A valine on a helix of the sulfurtransferase DsrE, from Moorellales, sat at the heart of the site addressed by this antibody Fv, with three heavy-chain side chains gathered against it. All structures here were computed, so every effect on binding is a prediction and not a measurement.

Target sequence: MAQLCLVVQTGPYTYQNLDTAYGLARAALAKGHGVSLFLYIDGVVAANKNIDAPGERNIAAMLQELAAAGVRIASCGACSKFRGITDEMYIDGAEMGSLVDMADMIQEADVLINFGF

Starting design: VH: EVQLVESGGGLVQPGGSLRLSCAASGFTFEDDVMNWVRQAPGKGLEWVGEIRPKDSSHTTHYAESVKGRFTISRDDSKNSLYLQMNSLKTEDTAVYYCARLIPFMNEEQRGVLYLDPWGQGTTVTVSS VL: DIVMTQTPLSLSVTPGQPASISCKSSQSLLAPFGATNLNWVLQKPGQSPQRLIYEVSKRASGVPDRFSGSGSGTDFTLKISRVEAEDVGVYYCMQRIGLITFGQGTKLEIK

The two are predicted to dock like this:
């Protein structure tokens, strides 16, 4: 039983990092591991419940599914505010947090995967 | 200019209660993790607890020595941090400092954490 | 909880001579993916604590270069290459993994 921390810095639909993180999170959960996900920089956009993607996978819905499955999802609150995203716009189960939350998640991790630019 | 000023210290009997305040200025208080640290007379520093920003629902964590007796709270509209101390014991006698926890991402994308600034402290004496 | 042990607890130094303070943690402060959050704090006589060294070896603004920090894992050292009168005070190491704990403090005096 291990703790996996996923940090995603890139936004939805321009990069496929959120798709890869979603797949890894589901695989880790199926193996009985813990998962945390921190949305950093442009990654914060993925938690916006107002994402509307007709005909495509809905990244916000995918994150909602992870949260319902027990993944802790937190974000950089300052990054969200810079992008005009308020806490009321977040999907249920994602929390607007801080860099202290990111530091704690990373410190607790047995495995860290960081998806940068 | 960033400042922290504690107040509310005084003399109290064992079993009593006291509420400390910390007034913050010069930074966006609601975005920061705040801490209480105490120093018994002639002794070293002891961390008391923390309270996280509004965005983290003001989650609190406490040292085991005070858990269940002390409560940290904040009023972001007043830039104020509070420490409610109940069931006080003589070993709670100390100077109490508030301090801000700074997160900084270094060049390797790792979270550096340190306390800066510290307030000037307020003295609590628990004595019969 | 991580226990931080400082040695010596008291140090009396002739001005101009070096000083060295040891800090040992009960658990490794290495995090494969996180920073080593080992800090040094100075409390001068009659003053509140102030930041001295962060991230093992980084000097806070205004701290003279005669102060240096080093170490890894469980063993950390603060050195003052040439002690001066204004260096008098109590030095604490401090760690932050989840919770904060301090060493007992090392009182530096001039003899």
């Amino acid at each position: 039983m291990a703790q996996l921390c996923l940090v995603v810095q890139t936004g939805p639909y321009t990069y496929q990092n959120l798709d890869t993180a979603y797949g890894l999170a589901r695989a880790a959960l199926a193996k009985g591991h813990g998962v945390s996900l921190f949305l950093y920089i442009d990654g914060v956009v993925a938690a916006n419940k107002n994402i509307d993607a007709p005909g495509e996978r809905n990244i916000a819905a995918m994150l909602q599914e992870l949260a319902a499955a027990g993944v802790r999802i937190a974000s950089c609150g300052a990054c969200s505010k810079f992008r005009g995203i308020t806490d009321e716009m977040y999907i249920d189960g994602a929390e607007m947090g801080s860099l202290v939350d990111m530091a704690d998640m990373i410190q607790e991790a047995d495995v860290l995967i960081n998806f940068g630019f | 200019e960033v400042q922290l000023v504690e107040s509310g210290g005084g003399l109290v009997q064992p079993g009593g209660s006291l509420r400390l305040s910390c007034a913050a200025s010069g930074f966006t208080f609601e975005d920061d993790v705040m801490n209480w640290v105490r120093q018994a007379p002639g002794k070293g520093l002891e961390w008391v607890g923390e309270i996280r920003p509004k965005d983290s629902s003001h989650t609190t964590h406490y040292a085991e020595s005070v858990k269940g007796r002390f409560t940290i709270s904040r009023d972001d509209s007043k830039n104020s941090l509070y420490l409610q101390m109940n069931s006080l014991k003589t070993e709670d006698t100390a100077v109490y400092y508030c301090a801000r926890l700074i997160p900084f991402m270094n060049e390797e994308q790792r979270g550096v954490l340190y306390l800066d600034p510290w307030g000037q402290g307020t003295t609590v004496t628990v004595s019969s | 909880d991580i226990v931080m042990t400082q040695t010596p607890l008291s140090l009396s130094v002739t001005p101009g001579q070096p000083a060295s303070i040891s800090c040992k943690s009960s658990q490794s402060l290495l995090a494969p993916f996180g920073a080593t959050n080992l800090n040094w704090v100075l409390q001068k006589p009659g003053q509140s604590p102030q930041r001295l060294i962060y991230e093992v070896s980084k000097r806070a603004s205004g701290v003279p270069d005669r102060f240096s920090g080093s170490g890894s894992g469980t063993d950390f050292t603060l050195k003052i290459s040439r002690v001066e009168a204004e260096d008098v005070g109590v030095y604490y190491c401090m760690q932050r993994i989840g919770l904060i704990t301090f060493g007992q403090g090392t009182k530096l005096e001039i003899k």

Binder residues carry H: or L: for the heavy or light chain, target residues have no prefix, and numbering is sequential along each chain. At the start, that valine, Val100, touched H:Val33, H:Leu101 and H:Pro103. H:Arg52 formed salt bridges with Asp101 and Asp104, L:Arg96 also paired with Asp104, and H:Asp31 and H:Asp55 both paired with Lys81.

For the H:D31R variant, predicted affinity stayed about level with the starting design. In CDR-H1, H:Asp31 had formed a salt bridge with Lys81, whereas the arginine lay against Phe82. The new packing may have offset the lost charge pair, or that pair may have contributed little. The mutation was not kept.

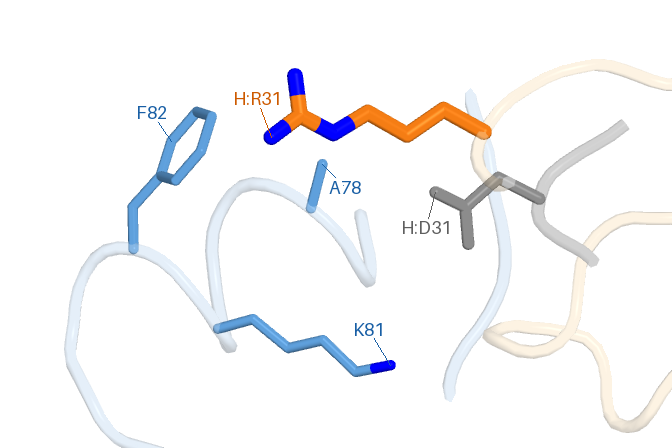
H:D31R, with the old side chain in gray, the new one in orange, and target residues Ala78, Lys81 and Phe82 in blue. In every panel, a dashed line is a polar contact in that particular model; the text goes by what most predictions agree on, which may be fewer bonds.

With H:G111I, predicted binding went up sharply. H:Gly111 in CDR-H3 had only grazed Ala103, while isoleucine packed against both Met102 and Ala103, probably filling an empty space over this nonpolar stretch of helix. Elsewhere, H:Arg52 reached Val100 and H:Ser56 gained a hydrogen bond to Ser98, although H:Leu101 and H:Pro103 left Val100 and H:Met105 left Met102. This became the best design so far.

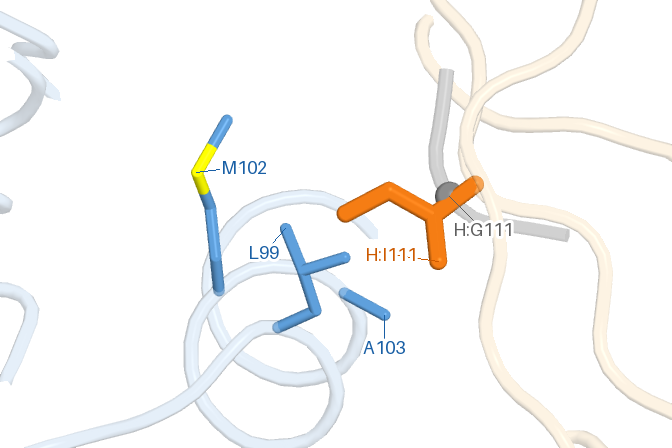
H:G111I beside target residues Leu99, Met102 and Ala103.

H:I111Q, applied to this binder, yielded a much looser predicted complex. Glutamine still touched Ala103 and made a hydrogen bond to the backbone of Leu99, but lacked isoleucine's contact with Met102. The bond apparently did not repay the cost of putting an amide on a nonpolar surface, and isoleucine stayed.

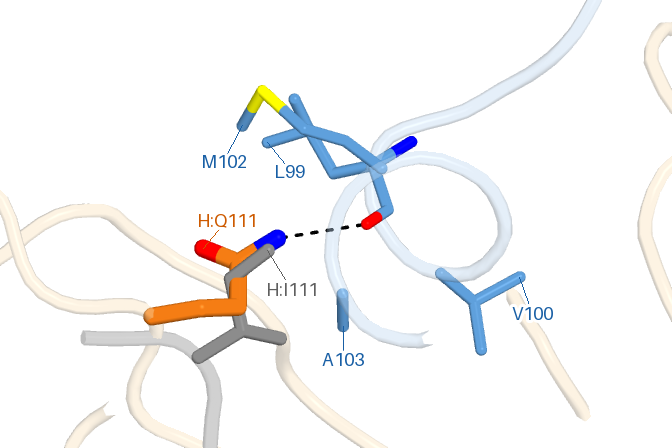
H:I111Q with target residues Leu99, Val100, Met102 and Ala103.

Binding was computed for H:R52F, which neither helped nor hurt appreciably. In CDR-H2, phenylalanine gave up arginine's salt bridges to Asp101 and Asp104 but lay across Val100 and Asp101. H:Leu101 and H:Pro103 returned to Val100, while H:Asp55 lost its contacts with Gly77 and Gly97, and H:Ser56 its bond to Ser98. Extra packing seemed to balance the polar losses. Arginine was retained.

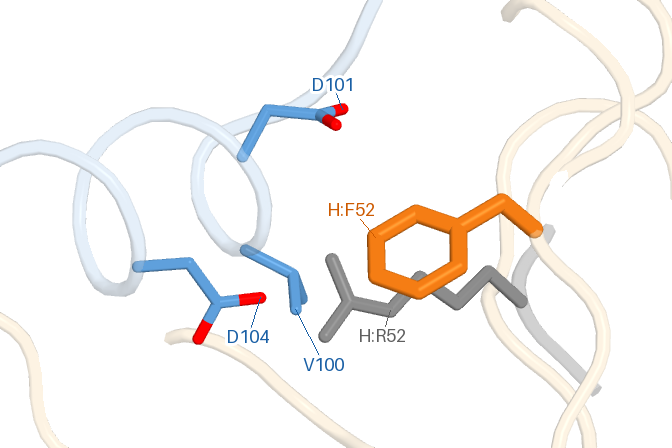
H:R52F facing target residues Val100, Asp101 and Asp104.

With the best design so far as the baseline, H:I111K greatly lowered predicted affinity. The variant could not be placed reliably on the target, so its contacts were unknown. A charged amine would plausibly be ill suited to the Met102 and Ala103 surface that isoleucine had covered. The mutation was dropped.

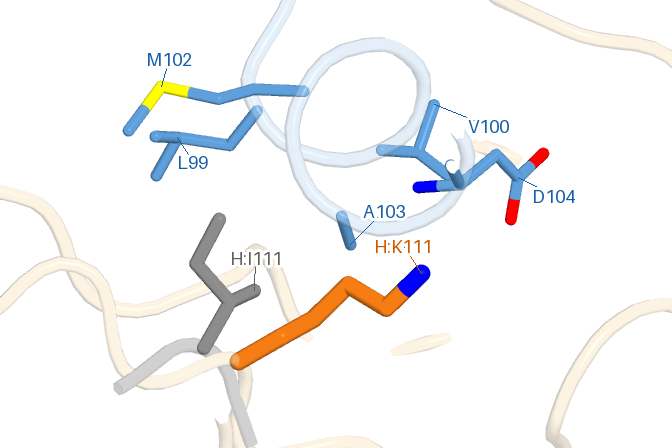
H:I111K laid onto the earlier design's pose, with target residues Leu99, Val100, Met102, Ala103 and Asp104.

For the H:P103Y variant, modelled affinity fell relative to the best design so far. Both proline and tyrosine rested on Leu99 from this CDR-H3 position, so the contacts did not explain the difference. The aromatic ring may have been too bulky for the space, and it was not carried forward.

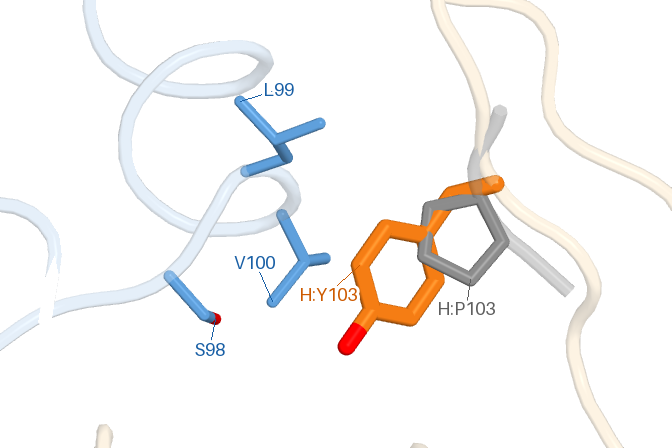
H:P103Y near target residues Ser98, Leu99 and Val100.

With H:P103V, predicted binding went up. Valine kept proline's contact with Leu99 and added Val100, suggesting that a compact, branched side chain fitted these aliphatic neighbours better than either ring. H:Gln109 also gained a hydrogen bond to Asn114, and L:Arg96 bonded to Gln107 through both backbone and side chain. The mutation joined H:G111I in the best design so far.

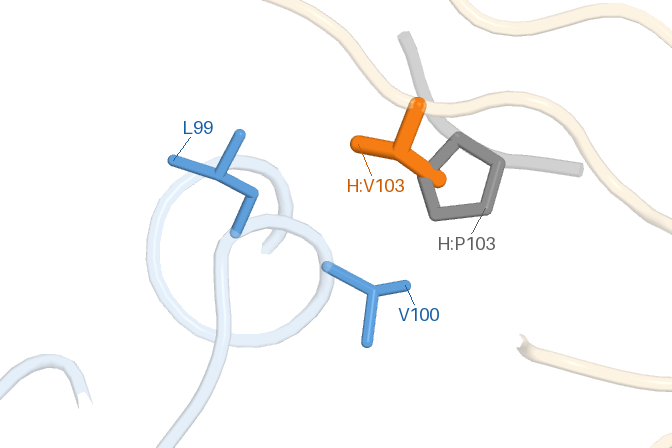
H:P103V beside target residues Leu99 and Val100.

L:I97F, applied to this design, yielded a binder predicted to be roughly equivalent. In CDR-L3, phenylalanine leaned on Gln107 as isoleucine had, while L:Phe33 lost touch with Val111 and the backbone of L:Gly98 lost a hydrogen bond to Gln107. The larger side chain appeared to be tolerated without benefit, and isoleucine remained.

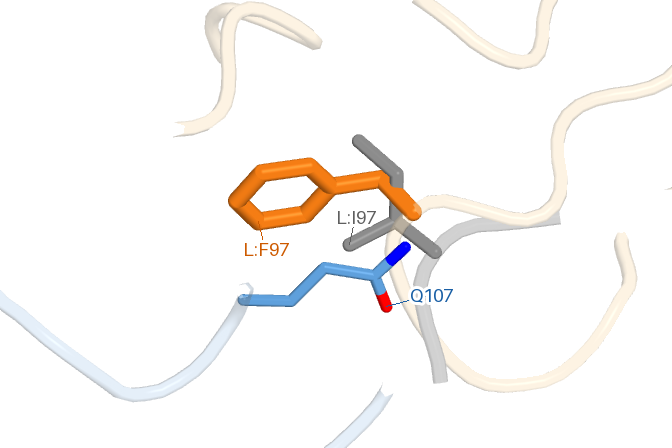
L:I97F next to target residue Gln107.

Binding was modelled for H:F104Y, which helped. H:Phe104 in CDR-H3 had only brushed Leu99, and tyrosine made no consistent target contact, so any benefit was probably indirect. H:Ile111 shifted from Met102 to Ile106, L:Pro32 also reached Ile106, and H:Gln109 packed against Asn114, while H:Met105 lost Tyr40 and L:Phe33 lost Val111. The hydroxyl may have altered how the loop settled. This variant became the best design so far.

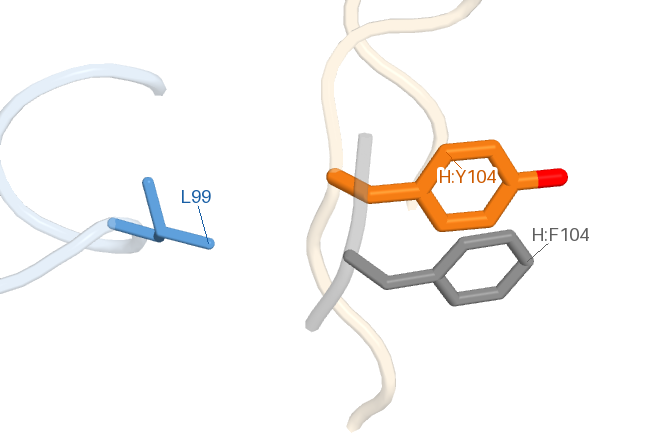
H:F104Y with target residue Leu99.

Against that new baseline, H:R52V lowered expected affinity by a wide margin. Arginine had touched Val100 and paired with Asp101 and Asp104, but no trustworthy placement emerged for the valine variant. Since phenylalanine had been tolerated, lost charge alone was an unlikely explanation. Valine was probably too short to supply either salt bridges or broad packing, and arginine stayed.

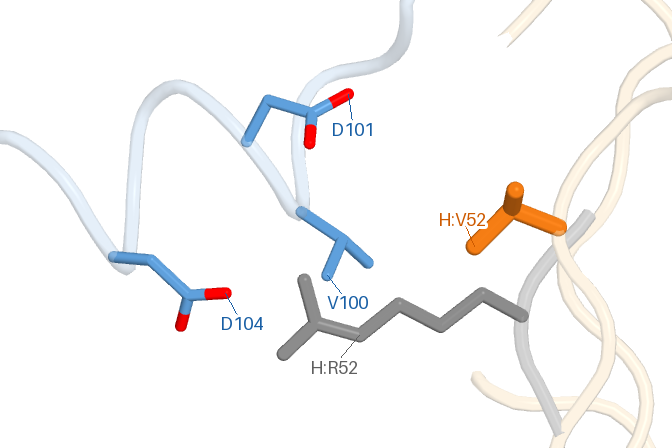
H:R52V with target residues Val100, Asp101 and Asp104.

For the H:I111R variant, predicted affinity fell steeply from the best design so far. Isoleucine had spanned Ala103 and Ile106, whereas arginine touched only Ala103. H:Met105 lost Met102 and H:Gln109 lost its hold on Asn114, though L:Phe33 regained Val111. As with glutamine and lysine, a long side chain with a polar tip seemed a poor match for this patch, and it was discarded.

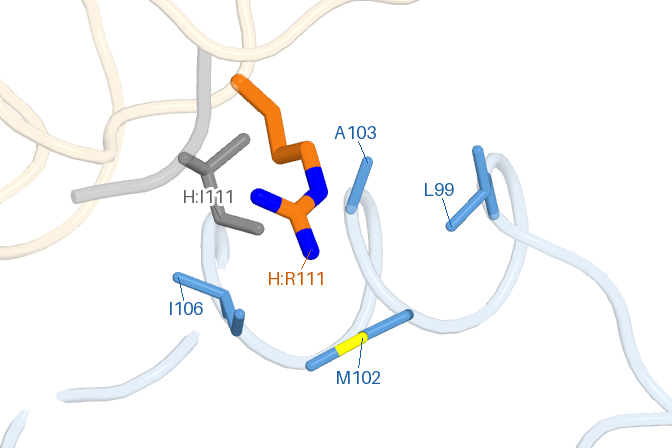
H:I111R among target residues Leu99, Met102, Ala103 and Ile106.

With H:M105G, computed binding went down. H:Met105 in CDR-H3 had packed against Met102, while glycine only skimmed Leu99. H:Ile111 moved back to Met102, both it and L:Pro32 lost Ile106, and H:Gln109 no longer packed against Asn114. Removing the long, flexible side chain probably left hydrophobic surface poorly covered, and methionine was kept.

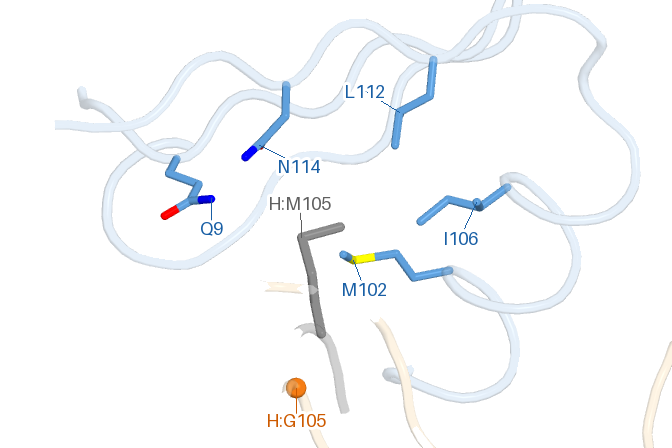
H:M105G with target residues Gln9, Met102, Ile106, Leu112 and Asn114.

L:R96N, applied to the same design, yielded a looser binder in the prediction. From CDR-L3, arginine had formed a salt bridge with Asp104 and hydrogen bonds with Gln107. Asparagine, shorter and neutral, held no lasting contact, presumably for want of reach and charge. H:Val103 also lost Val100, among other changes, and new contacts at Gln9 and Val111 did not make up the difference. Arginine remained.

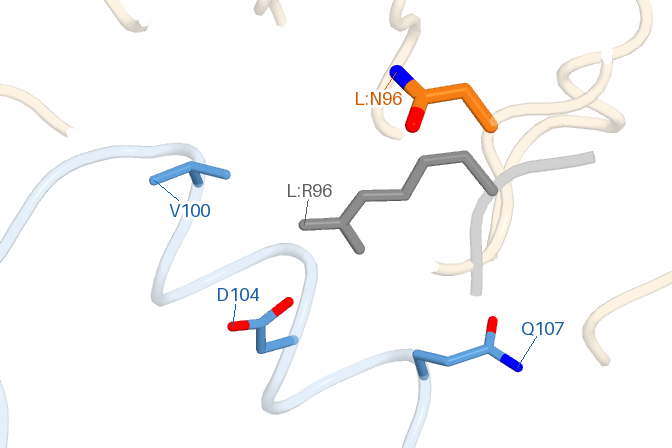
L:R96N facing target residues Val100, Asp104 and Gln107.

Binding was computed for H:S56V, which hurt it badly. H:Ser56 in CDR-H2 had hydrogen-bonded to Ser98 and Asp101, whereas valine made only glancing contact with Asp87 and Met96. Its neighbour H:Asp55 also lost a bond to the backbone of Ala78. This polar spot apparently needed the small hydroxyl, and the mutation was rejected.

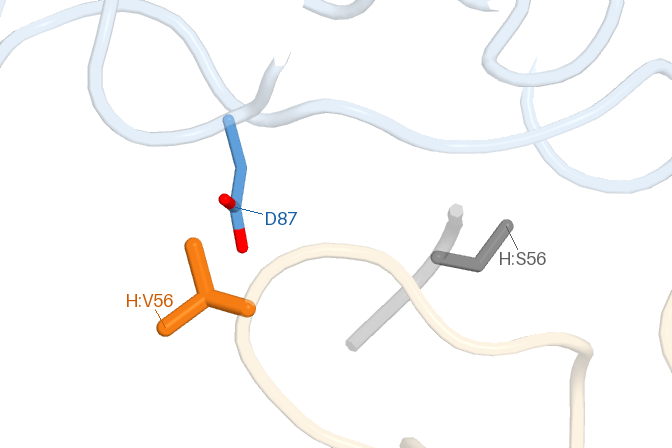
H:S56V with target residue Asp87, the old binder laid onto the new pose.

Relative to the best design so far, L:P32Y lowered predicted affinity. In CDR-L1, proline had sat against Ile106 and Leu112, but tyrosine merely grazed Asp110 and Leu112. H:Ile111 also lost Ile106, although contacts appeared elsewhere with Tyr40, Gln9 and Gln107. Proline's compact ring, or the loop shape it imposed, probably suited this edge of the site, and it stayed.

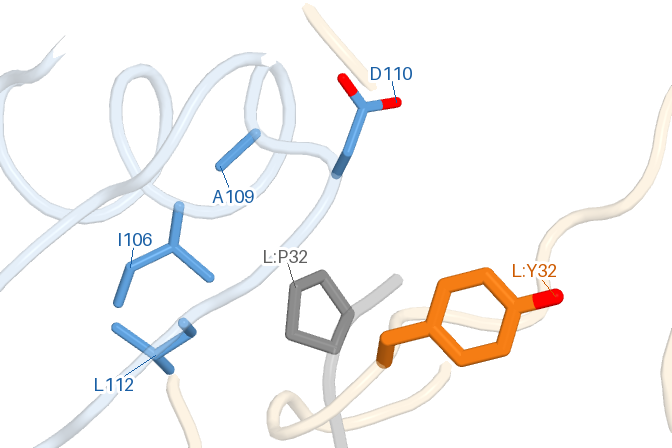
L:P32Y near target residues Ile106, Ala109, Asp110 and Leu112.

For the L:I97V variant, modelled affinity fell below that of the best design so far. Both side chains only just reached Gln107, so the direct contacts offered no explanation. Farther away, H:Met105 moved from Met102 to Tyr40, H:Ile111 moved from Ile106 to Met102, and H:Gln109 lost its packing against Asn114, which hinted at an indirect effect on CDR-H3. Isoleucine was retained.

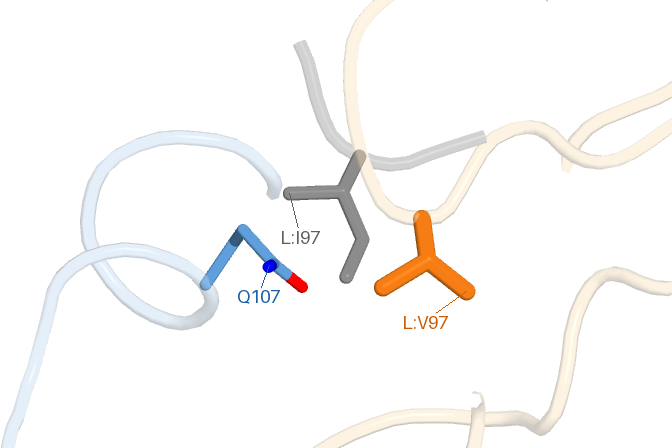
L:I97V next to target residue Gln107.

With L:F33D, predicted binding went up. In CDR-L1, phenylalanine had rested on Leu112, while aspartate lay against Ile106 and formed no salt bridge. H:Gln109 traded packing against Asn114 for a hydrogen bond to Gln9, L:Ile97 and the backbone of L:Gly98 engaged Gln107, and L:Pro32 left Leu112. The smaller residue may have let the neighbouring loops seat better, and it was carried forward.

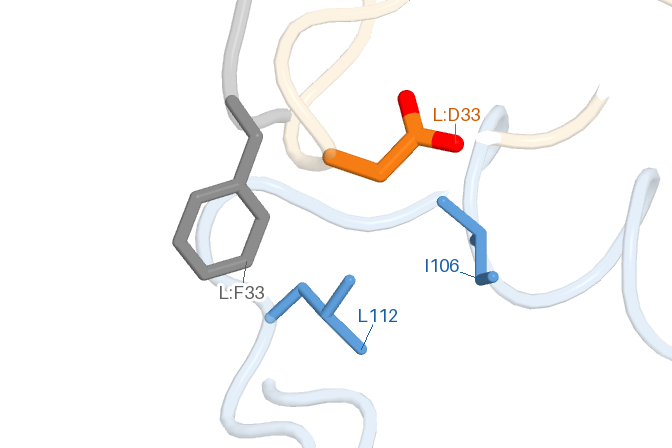
L:F33D beside target residues Ile106 and Leu112.

The best design overall was H:G111I + H:P103V + H:F104Y + L:F33D. It was predicted to bind far better than the start, and its interface was modelled with confidence.

Final design: VH: EVQLVESGGGLVQPGGSLRLSCAASGFTFEDDVMNWVRQAPGKGLEWVGEIRPKDSSHTTHYAESVKGRFTISRDDSKNSLYLQMNSLKTEDTAVYYCARLIVYMNEEQRIVLYLDPWGQGTTVTVSS VL: DIVMTQTPLSLSVTPGQPASISCKSSQSLLAPDGATNLNWVLQKPGQSPQRLIYEVSKRASGVPDRFSGSGSGTDFTLKISRVEAEDVGVYYCMQRIGLITFGQGTKLEIK

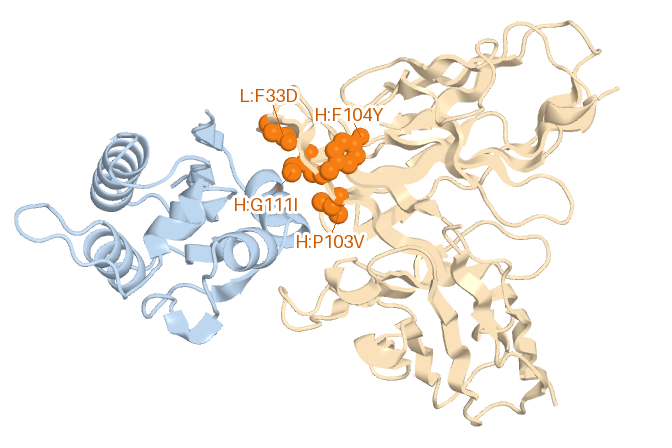
The whole final complex, with the target in pale blue, the binder in pale orange, and side chains that differ from the start as orange spheres.

Taken together, the predictions favored aliphatic side chains over the nonpolar helical surface running from Leu99 to Ile106. H:Ile111, on Ala103 and Ile106, showed the strongest preference, with glycine, glutamine, lysine and arginine all far behind. H:Val103 suited Leu99 and Val100 better than proline or tyrosine, H:Met105 covered Tyr40 and Met102, and compact L:Pro32 met Ile106. At the margins, the models preferred H:Tyr104 and L:Asp33 to phenylalanine, probably for indirect reasons.

Around that surface, they favored well-matched polar partners: the small hydroxyl of H:Ser56 for Ser98 and Asp101, and the long, positive L:Arg96 for Asp104 and Gln107. H:Arg52 paired with both aspartates, though its size seemed to count for more than its charge. H:Asp55 held Lys81 and nearby backbone but was never varied. The changes to avoid, by these predictions, were putting polar groups in place of H:Ile111, replacing H:Ser56 with a hydrophobic residue, placing tyrosine at H:103 or L:32, and cutting H:Arg52, H:Met105, L:Arg96 or L:Ile97 back to small side chains.